# Mutating a nanobody against a bacterial CsbD-like protein

A tryptophan near the N terminus marked the largely helical site on the target, a bacterial CsbD-like domain-containing protein. The binder was a nanobody (VHH) that approached it mainly with the CDR2 and CDR3 loops. All structures and outcomes here were computed, not measured.

Target sequence: MNQHQWEGKWDQMKGQLRQTYGDLTDDELESAKGDREELVGRIKEKYGETKETINQKLDEIASKLN

Starting nanobody: QVQLVESGGGMVQPGGSLRLSCAASGFTFSKYGMSWVRRAPGKGPEWVSSIDGFDLVTLYADSVKGRFTISRDNAKNTLYLQMNSLKPEDTALYYCAKGKSSPSPELDDWGQGTQVTVSS

This is the structural model for those sequences.
């Protein structure tokens, strides 16, 4: 597995998340890294959206990345 | 304590399809990236595909892009590999592997593997 391929897609993912959720910091994204439930919880805390809505938006982002 | 149990392997003709599954237990599945690694006869391990714990990022080796699709179901603690347009060079023992974190190129636990044989 190529470390540069990971870094490139990870950066794209962060960019797409920030287009949707502009107040998320890189530190918040990095500390939630790999735990989808933690990421959803942080977005819910900051934006007040339901978990259902957040997951829909995350699924749309995944569609754009892949 | 970590257990990874692969299944779904078998014998198929070139151009065929298989779907591999990996049942995971003993850890919080959603916190970790997961990978498929294969070992062909007489060769070392070859990375095939990875997916992050967010289920947002997927990566593929060039040799399988467009033919294989990695996915995961965090509610069922299961990792999948959909393998289409199989070639003889895909013949290998396929291992499910747990990342040390997510996303991470480092892998710390492995299953026993499931055999895929592609032969005319």
């Amino acid at each position: 597995m190529n470390q540069h391929q990971w870094e490139g897609k990870w950066d794209q993912m962060k960019g797409q998340l920030r287009q949707t959720y502009g107040d998320l910091t890189d530190d918040e994204l990095e500390s939630a890294k790999g735990d989808r439930e933690e990421l959803v919880g942080r977005i819910k805390e900051k934006y007040g959206e339901t978990k259902e809505t957040i997951n829909q938006k995350l699924d749309e982002i995944a569609s754009k990345l892949n | 304590q970590v257990q990874l149990v692969e299944s779904g392997g078998g014998m198929v003709q070139p151009g065929g399809s298989l779907r591999l599954s990996c049942a995971a237990s003993g850890f919080t599945f959603s916190k970790y990236g997961m990978s498929w690694v294969r070992r062909a006869p007489g060769k070392g391990p070859e990375w095939v595909s990875s997916i992050d714990g967010f289920d947002l990022v997927t990566l593929y080796a060039d040799s399988v892009k467009g033919r294989f699709t990695i996915s995961r179901d965090n509610a069922k603690n299961t990792l999948y590999l959909q393998m289409n347009s199989l070639k003889p060079e895909d013949t290998a023992l396929y291992y499910c592997a747990k990342g040390k974190s997510s996303p991470s190129p480092e892998l710390d636990d492995w299953g026993q593997g499931t055999q895929v044989t592609v032969s005319s």

Numbering runs sequentially along each chain, not by an antibody scheme. Every mutation was made in the binder, on the running best, which was replaced only when a variant improved on it.

## Trial 1: tyrosine in place of Leu59

Leu59 in CDR2 lay against the target's Met1, Gln5, Trp6 and Lys9. Swapped into the running best, tyrosine impaired predicted binding. The variant could not be placed reliably, but the ring may have been too bulky here.

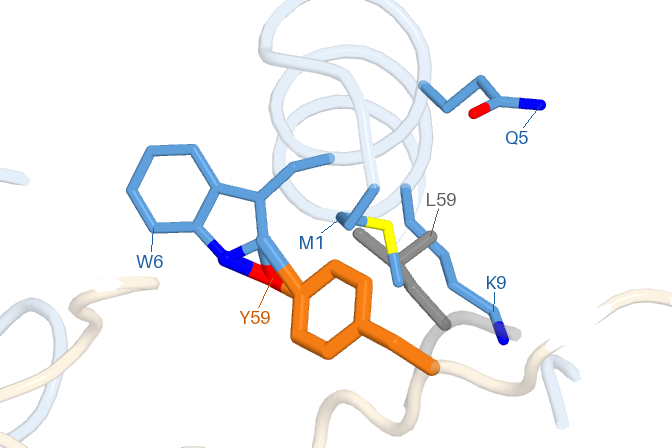
Tyrosine (orange) in place of Leu59 (gray), with target Met1, Gln5, Trp6 and Lys9 in blue. The close-ups each come from a single predicted structure, whose polar contacts are dashed; the text follows the consensus of the predictions, so the two can differ.

## Trial 2: valine in place of Leu59, alanine in place of Pro103

Leu59 had those same neighbors, while Pro103 in CDR3 touched target Trp6, Trp10 and Lys33. With valine and alanine, the predicted binding outlook was about neutral, and neither was kept. The pose was uncertain, and their separate effects remained unknown.

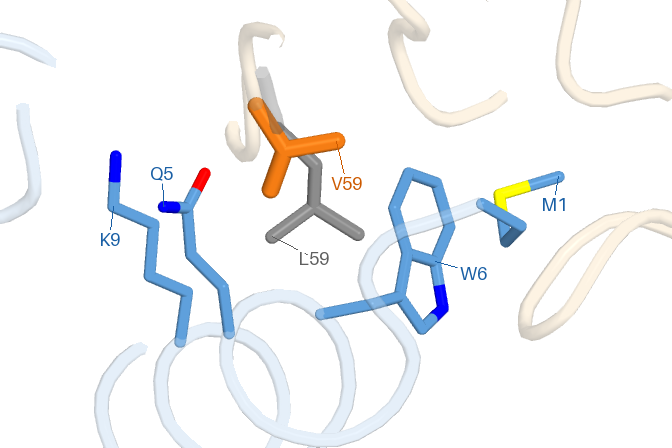
Valine in place of Leu59, with target Met1, Gln5, Trp6 and Lys9.

## Trial 3: tyrosine in place of Ser50

Ser50 in CDR2 touched target Trp6. Tyrosine was predicted to stabilize the complex and was carried forward. It rested against target Met1 and Trp6 and hydrogen-bonded to the latter. Nearby, the binder's Val57 traded target Trp6 for Trp10, Asp52 left Trp6, and Leu59 left target Gln5. The longer reach and polar tip of tyrosine probably outweighed these losses.

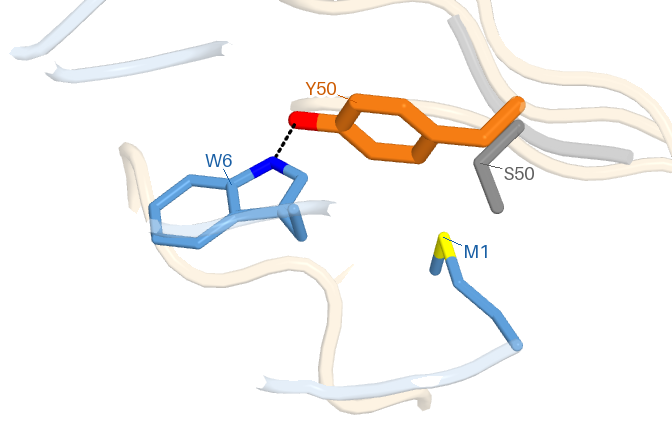
Tyrosine in place of Ser50, with target Met1 and Trp6.

## Trial 4: glutamate in place of Asp55

Asp55 in CDR2 made a backbone hydrogen bond to target Arg36. Upon mutation to glutamate, the complex was predicted to form far more readily, and this became the running best. Glu55 only grazed target Arg36 and Ala62, while the binder's Pro105 gained contact with target Gln3. A longer acid might sit more favorably near arginine, but the contacts did not explain so large a gain.

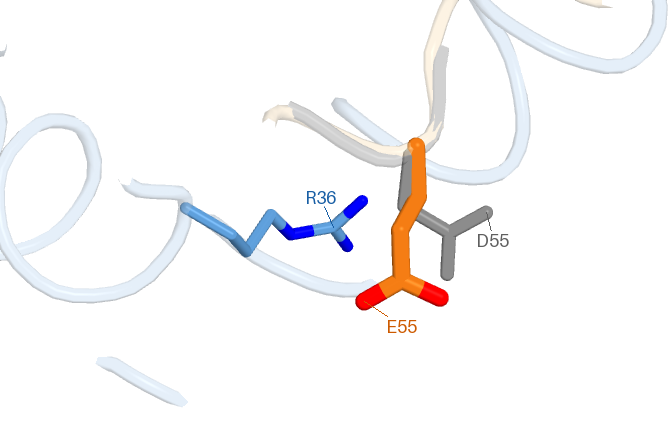
Glutamate in place of Asp55, with target Arg36.

## Trial 5: arginine in place of Ser102

Ser102 in CDR3 hydrogen-bonded to the backbone of target Lys33. Putting arginine there greatly impaired predicted binding. Arg102 leaned on Lys33 without that bond, and the binder's Thr58 lost its backbone bond to target Lys9. The lost bonds, and perhaps a positive charge beside lysine, could account for the drop.

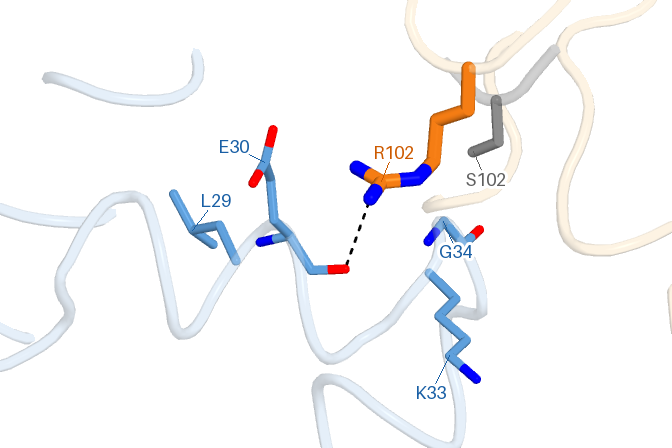
Arginine in place of Ser102, with target Leu29, Glu30, Lys33 and Gly34.

## Trial 6: isoleucine in place of Asp52

Asp52 in CDR2 now rested on target Trp10. With isoleucine, the predicted binding outlook was strongly negative. No dependable pose emerged, though a branched, nonpolar side chain may have disturbed the loop.

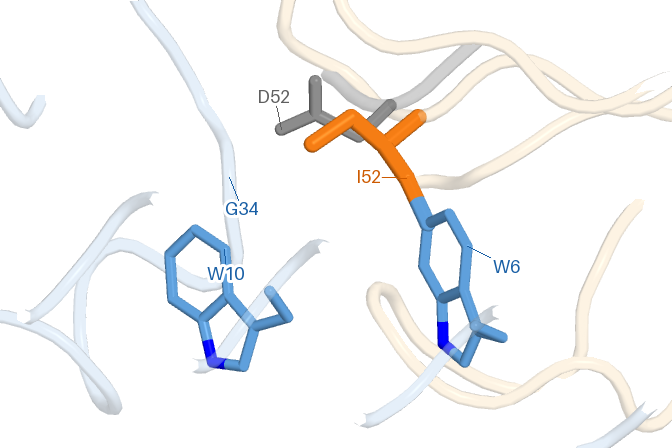
Isoleucine in place of Asp52, with target Trp6, Trp10 and Gly34.

## Trial 7: phenylalanine in place of Tyr50, leucine in place of Phe54

Tyr50 touched target Met1 and hydrogen-bonded to Trp6. Phe54 in CDR2 sat among target Trp10, Met13, Ala32, Gly34, Asp35 and Leu39, with backbone hydrogen bonds to Gly34 and Arg36. The paired mutations were computed to be strongly destabilizing. Their contacts were uncertain, and this trial could not divide the blame between the lost hydroxyl and the lost ring.

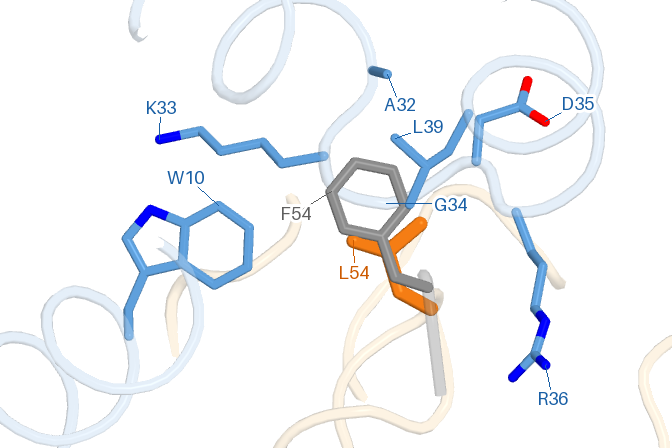
Leucine in place of Phe54, with target Trp10, Ala32 through Arg36, and Leu39.

## Trial 8: isoleucine in place of Gly53, serine in place of Thr58

In CDR2, Gly53 brushed target Gly34, Asp35 and Arg36. Thr58 made backbone hydrogen bonds to target Lys9 and Asn66, and a side-chain bond to Asn66. With both mutations, the complex was expected to form far less readily. Its geometry was unresolved. Isoleucine may have crowded the loop, but neither mutation was tested alone.

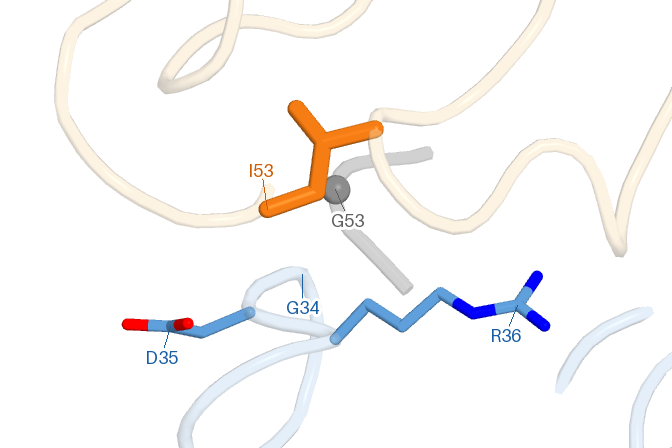
Isoleucine in place of Gly53, with target Gly34, Asp35 and Arg36.

## Trial 9: tyrosine in place of Pro103

Pro103 lay against target Trp6 and Trp10. Introduced into the running best, tyrosine sharply weakened predicted binding. There was no trustworthy pose to inspect. Proline's compact ring often stacks well on tryptophan, and tyrosine perhaps needed too much room.

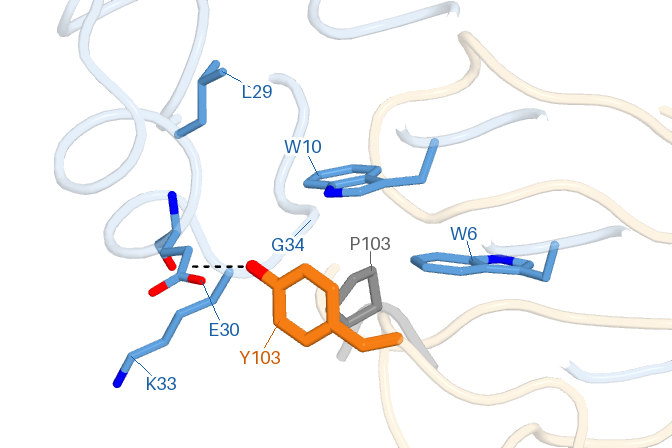
Tyrosine in place of Pro103, with target Trp6, Trp10, Leu29, Glu30, Lys33 and Gly34.

## Trial 10: methionine in place of Tyr50

Tyr50 contacted target Met1 and bonded to Trp6. For methionine, the computed binding outlook was much poorer. Met50 touched both residues but made no hydrogen bond. The binder's Asp52 and Val57 returned to Trp6, and Ser102 lost its bond to target Lys33. Nonpolar contact alone seemed insufficient.

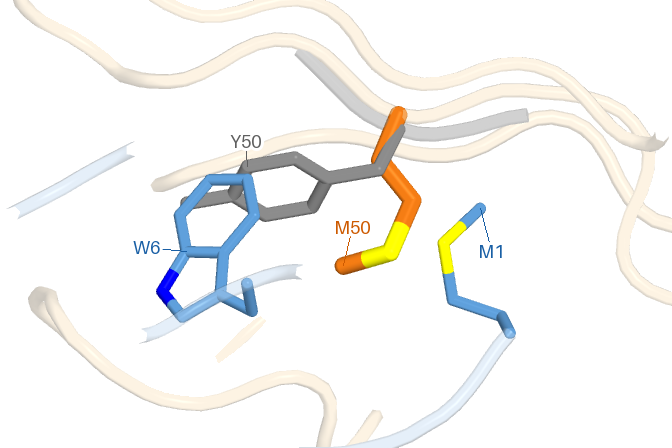
Methionine in place of Tyr50, with target Met1 and Trp6.

## Trial 11: methionine in place of Ser104

Ser104 in CDR3 only skimmed target Trp6. Methionine was predicted to destabilize the complex. It made fuller contact with Trp6, but the binder's Pro105 lost target Gln3, suggesting that the added bulk had shifted the loop.

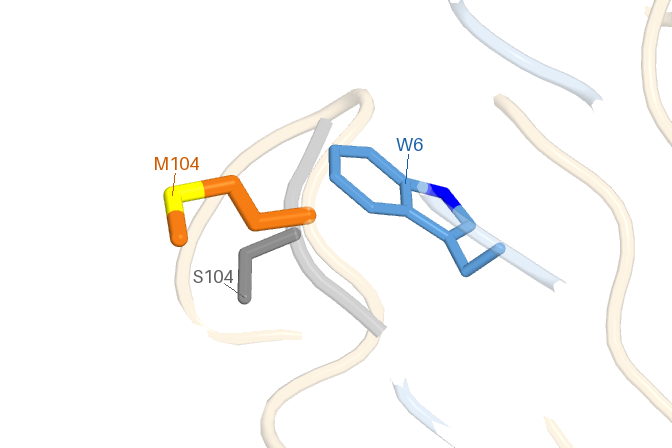
Methionine in place of Ser104, with target Trp6.

## Trial 12: leucine in place of Tyr50

Tyr50 still spanned target Met1 and Trp6. Upon mutation to leucine, the complex was predicted to form far less readily. Leu50 reached both without a hydrogen bond, and the binder's Asp52 and Val57 again met Trp6. Ser102 lost its bond to target Lys33, and Thr58 its backbone bond to target Lys9. As with methionine, hydrophobic contact apparently could not replace the polar interactions.

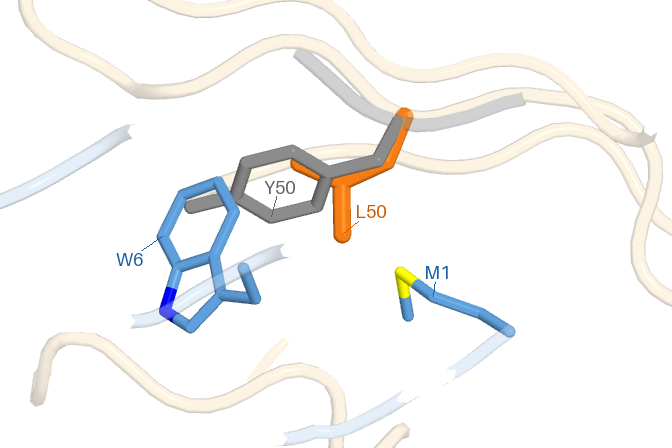
Leucine in place of Tyr50, with target Met1 and Trp6.

## Trial 13: valine in place of Pro103

Pro103 bridged target Trp6 and Trp10. Swapping in valine greatly impaired modeled binding and left the pose in doubt. Since alanine had been tolerated here, albeit alongside another mutation, bulk or branching seemed a likelier cause than lost rigidity alone.

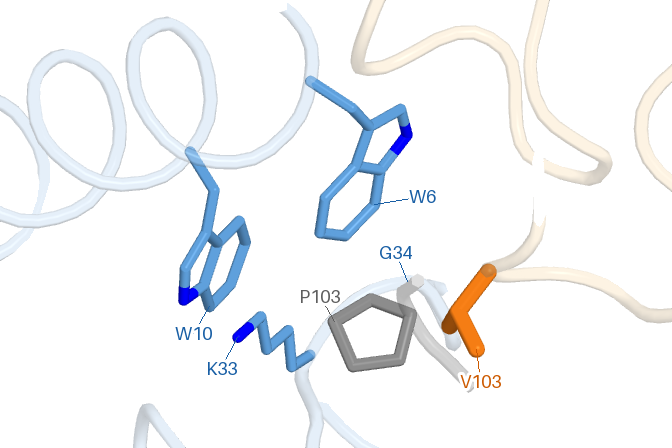
Valine in place of Pro103, with target Trp6, Trp10, Lys33 and Gly34.

## Trial 14: phenylalanine in place of Tyr50

Tyr50 lay on target Met1 and Trp6, and phenylalanine removed only the hydroxyl that bonded to Trp6. The predicted binding outlook was strongly negative. The ring still touched both residues, though the binder's Pro105 lost target Gln3. This was the cleanest evidence that the hydroxyl mattered, probably through its hydrogen bond. It also meant that trial 7 said little about leucine at position 54.

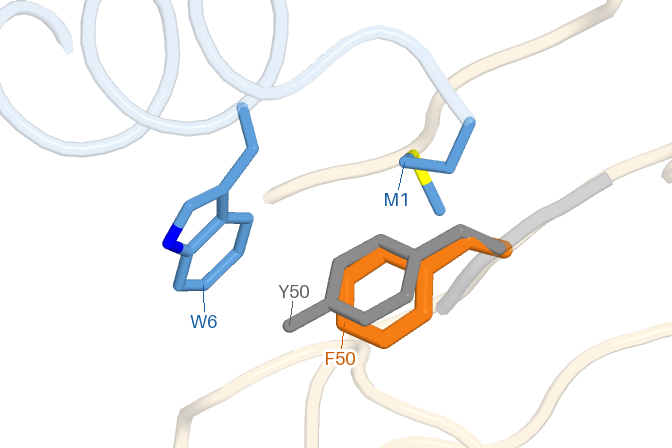
Phenylalanine in place of Tyr50, with target Met1 and Trp6.

## Trial 15: arginine in place of Phe54

Phe54 nestled among target residues including Trp10, Met13, Ala32 and Leu39. Arginine was computed to be strongly destabilizing. No reliable pose resulted, but a positive charge would plausibly be costly among these nonpolar groups and beside target Arg36.

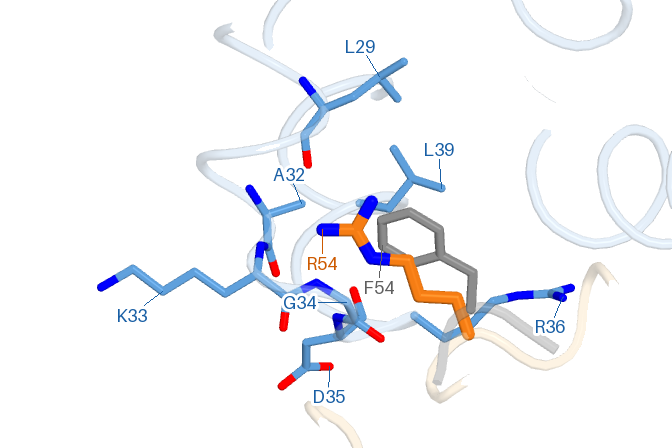
Arginine in place of Phe54, overlaid on the earlier design's pose, with target Leu29, Ala32 through Arg36, and Leu39.

## Trial 16: valine in place of Leu56

Leu56 in CDR2 touched the target's Met13, Leu58 and Ala62, with a backbone hydrogen bond to Asn66. With valine, the complex was expected to form far less readily. The new contacts could not be established, but valine may have been too short to reach this hydrophobic patch.

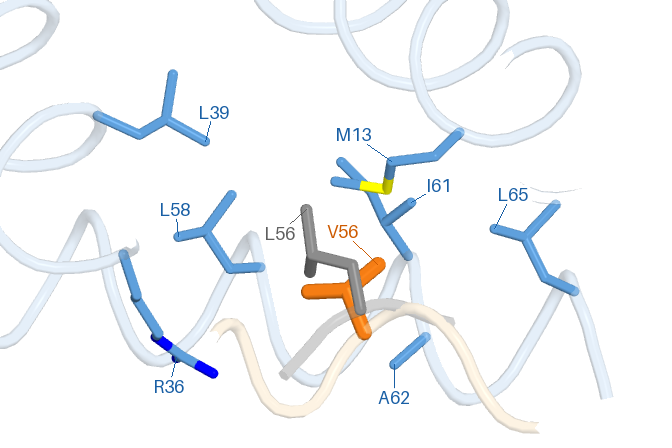
Valine in place of Leu56, with target Met13, Arg36, Leu39, Leu58, Ile61, Ala62 and Leu65.

## Trial 17: arginine in place of Lys31, leucine in place of Thr58

Lys31 in CDR1 touched target Asp35, and Thr58 hydrogen-bonded to target Lys9 and Asn66. Swapped in together, arginine and leucine boosted predicted binding, and both were kept. Arg31 contacted target Asp35 and also Lys33, despite the latter's like charge. The binder's Leu58 kept the backbone bonds and exchanged the side-chain bond to Asn66 for packing. Broader contact may have helped, though neither mutation could be credited alone.

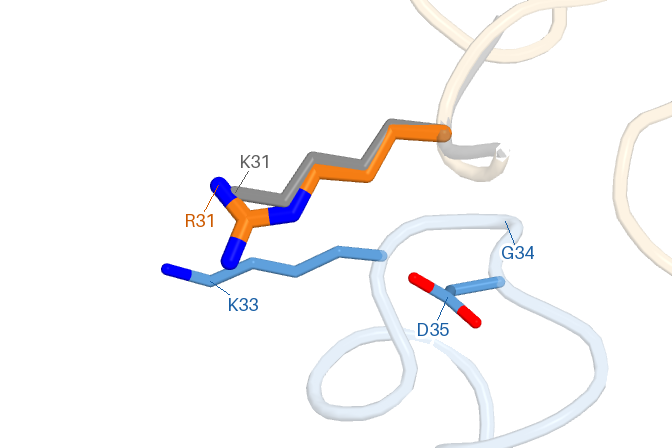
Arginine in place of Lys31, with target Lys33, Gly34 and Asp35.

## Trial 18: serine in place of Tyr50

Tyr50, still against target Met1 and bonded to Trp6, reverted to the original serine. The predicted binding outlook was negative. Ser50 scarcely reached Met1, the binder's Asp52 and Val57 regained Trp6, and Ser102 lost its bond to target Lys33. Serine's hydroxyl probably lay too close to the backbone to stand in for tyrosine's.

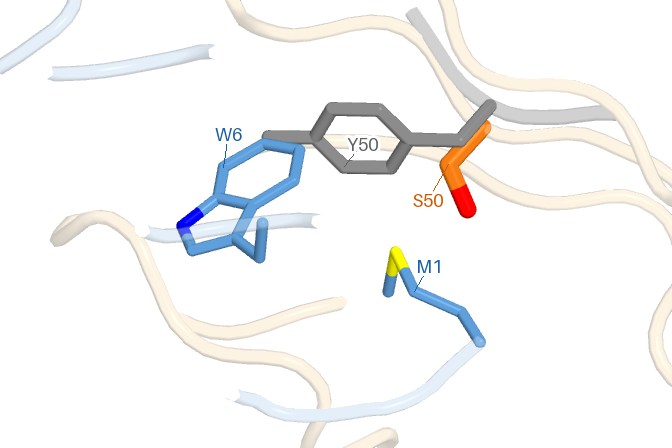
Serine in place of Tyr50, with target Met1 and Trp6.

## The final design

The overall best came from trial 17 and carried Arg31, Tyr50, Glu55 and Leu58. It was predicted to bind far better than the starting nanobody, with a confidently modeled interface.

Final nanobody: QVQLVESGGGMVQPGGSLRLSCAASGFTFSRYGMSWVRRAPGKGPEWVSYIDGFELVLLYADSVKGRFTISRDNAKNTLYLQMNSLKPEDTALYYCAKGKSSPSPELDDWGQGTQVTVSS

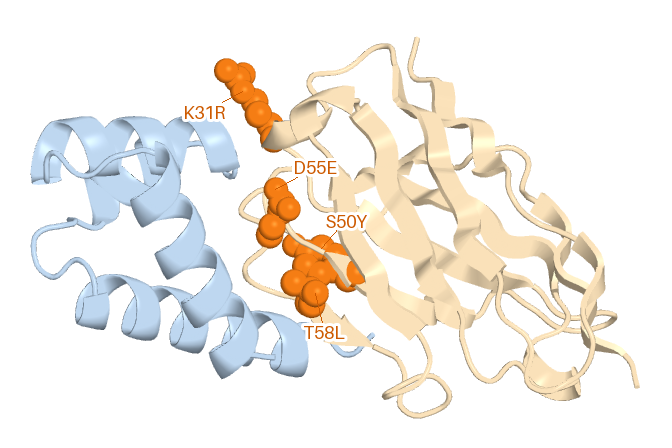
The final complex, with the target pale blue, the binder pale orange and side chains that differ from the start as orange spheres.

## What this target wants from a binder

The predictions favored a close fit around the target's Trp6 and Trp10, carried mainly by CDR2. Binder position 50 did best with tyrosine, which offered Trp6 both a ring and a hydrogen bond. The hydrophobic surface around target Met13 suited the binder's aromatic Phe54 and full-length Leu56, with Asp52 and Gly53 retained beside them and glutamate preferred to aspartate at 55. Arg31 and Leu58 were favored as a pair, with the backbone at 58 still bonded to target Lys9 and Asn66.

In CDR3, the predictions favored compact side chains: serine at 102 to bond to the target backbone, proline at 103 against the tryptophans, and serine at 104. They argued against arginine at 54 or 102, added bulk at 59, 103 or 104, a shorter side chain at 56, and purely nonpolar replacements at 50 or 52.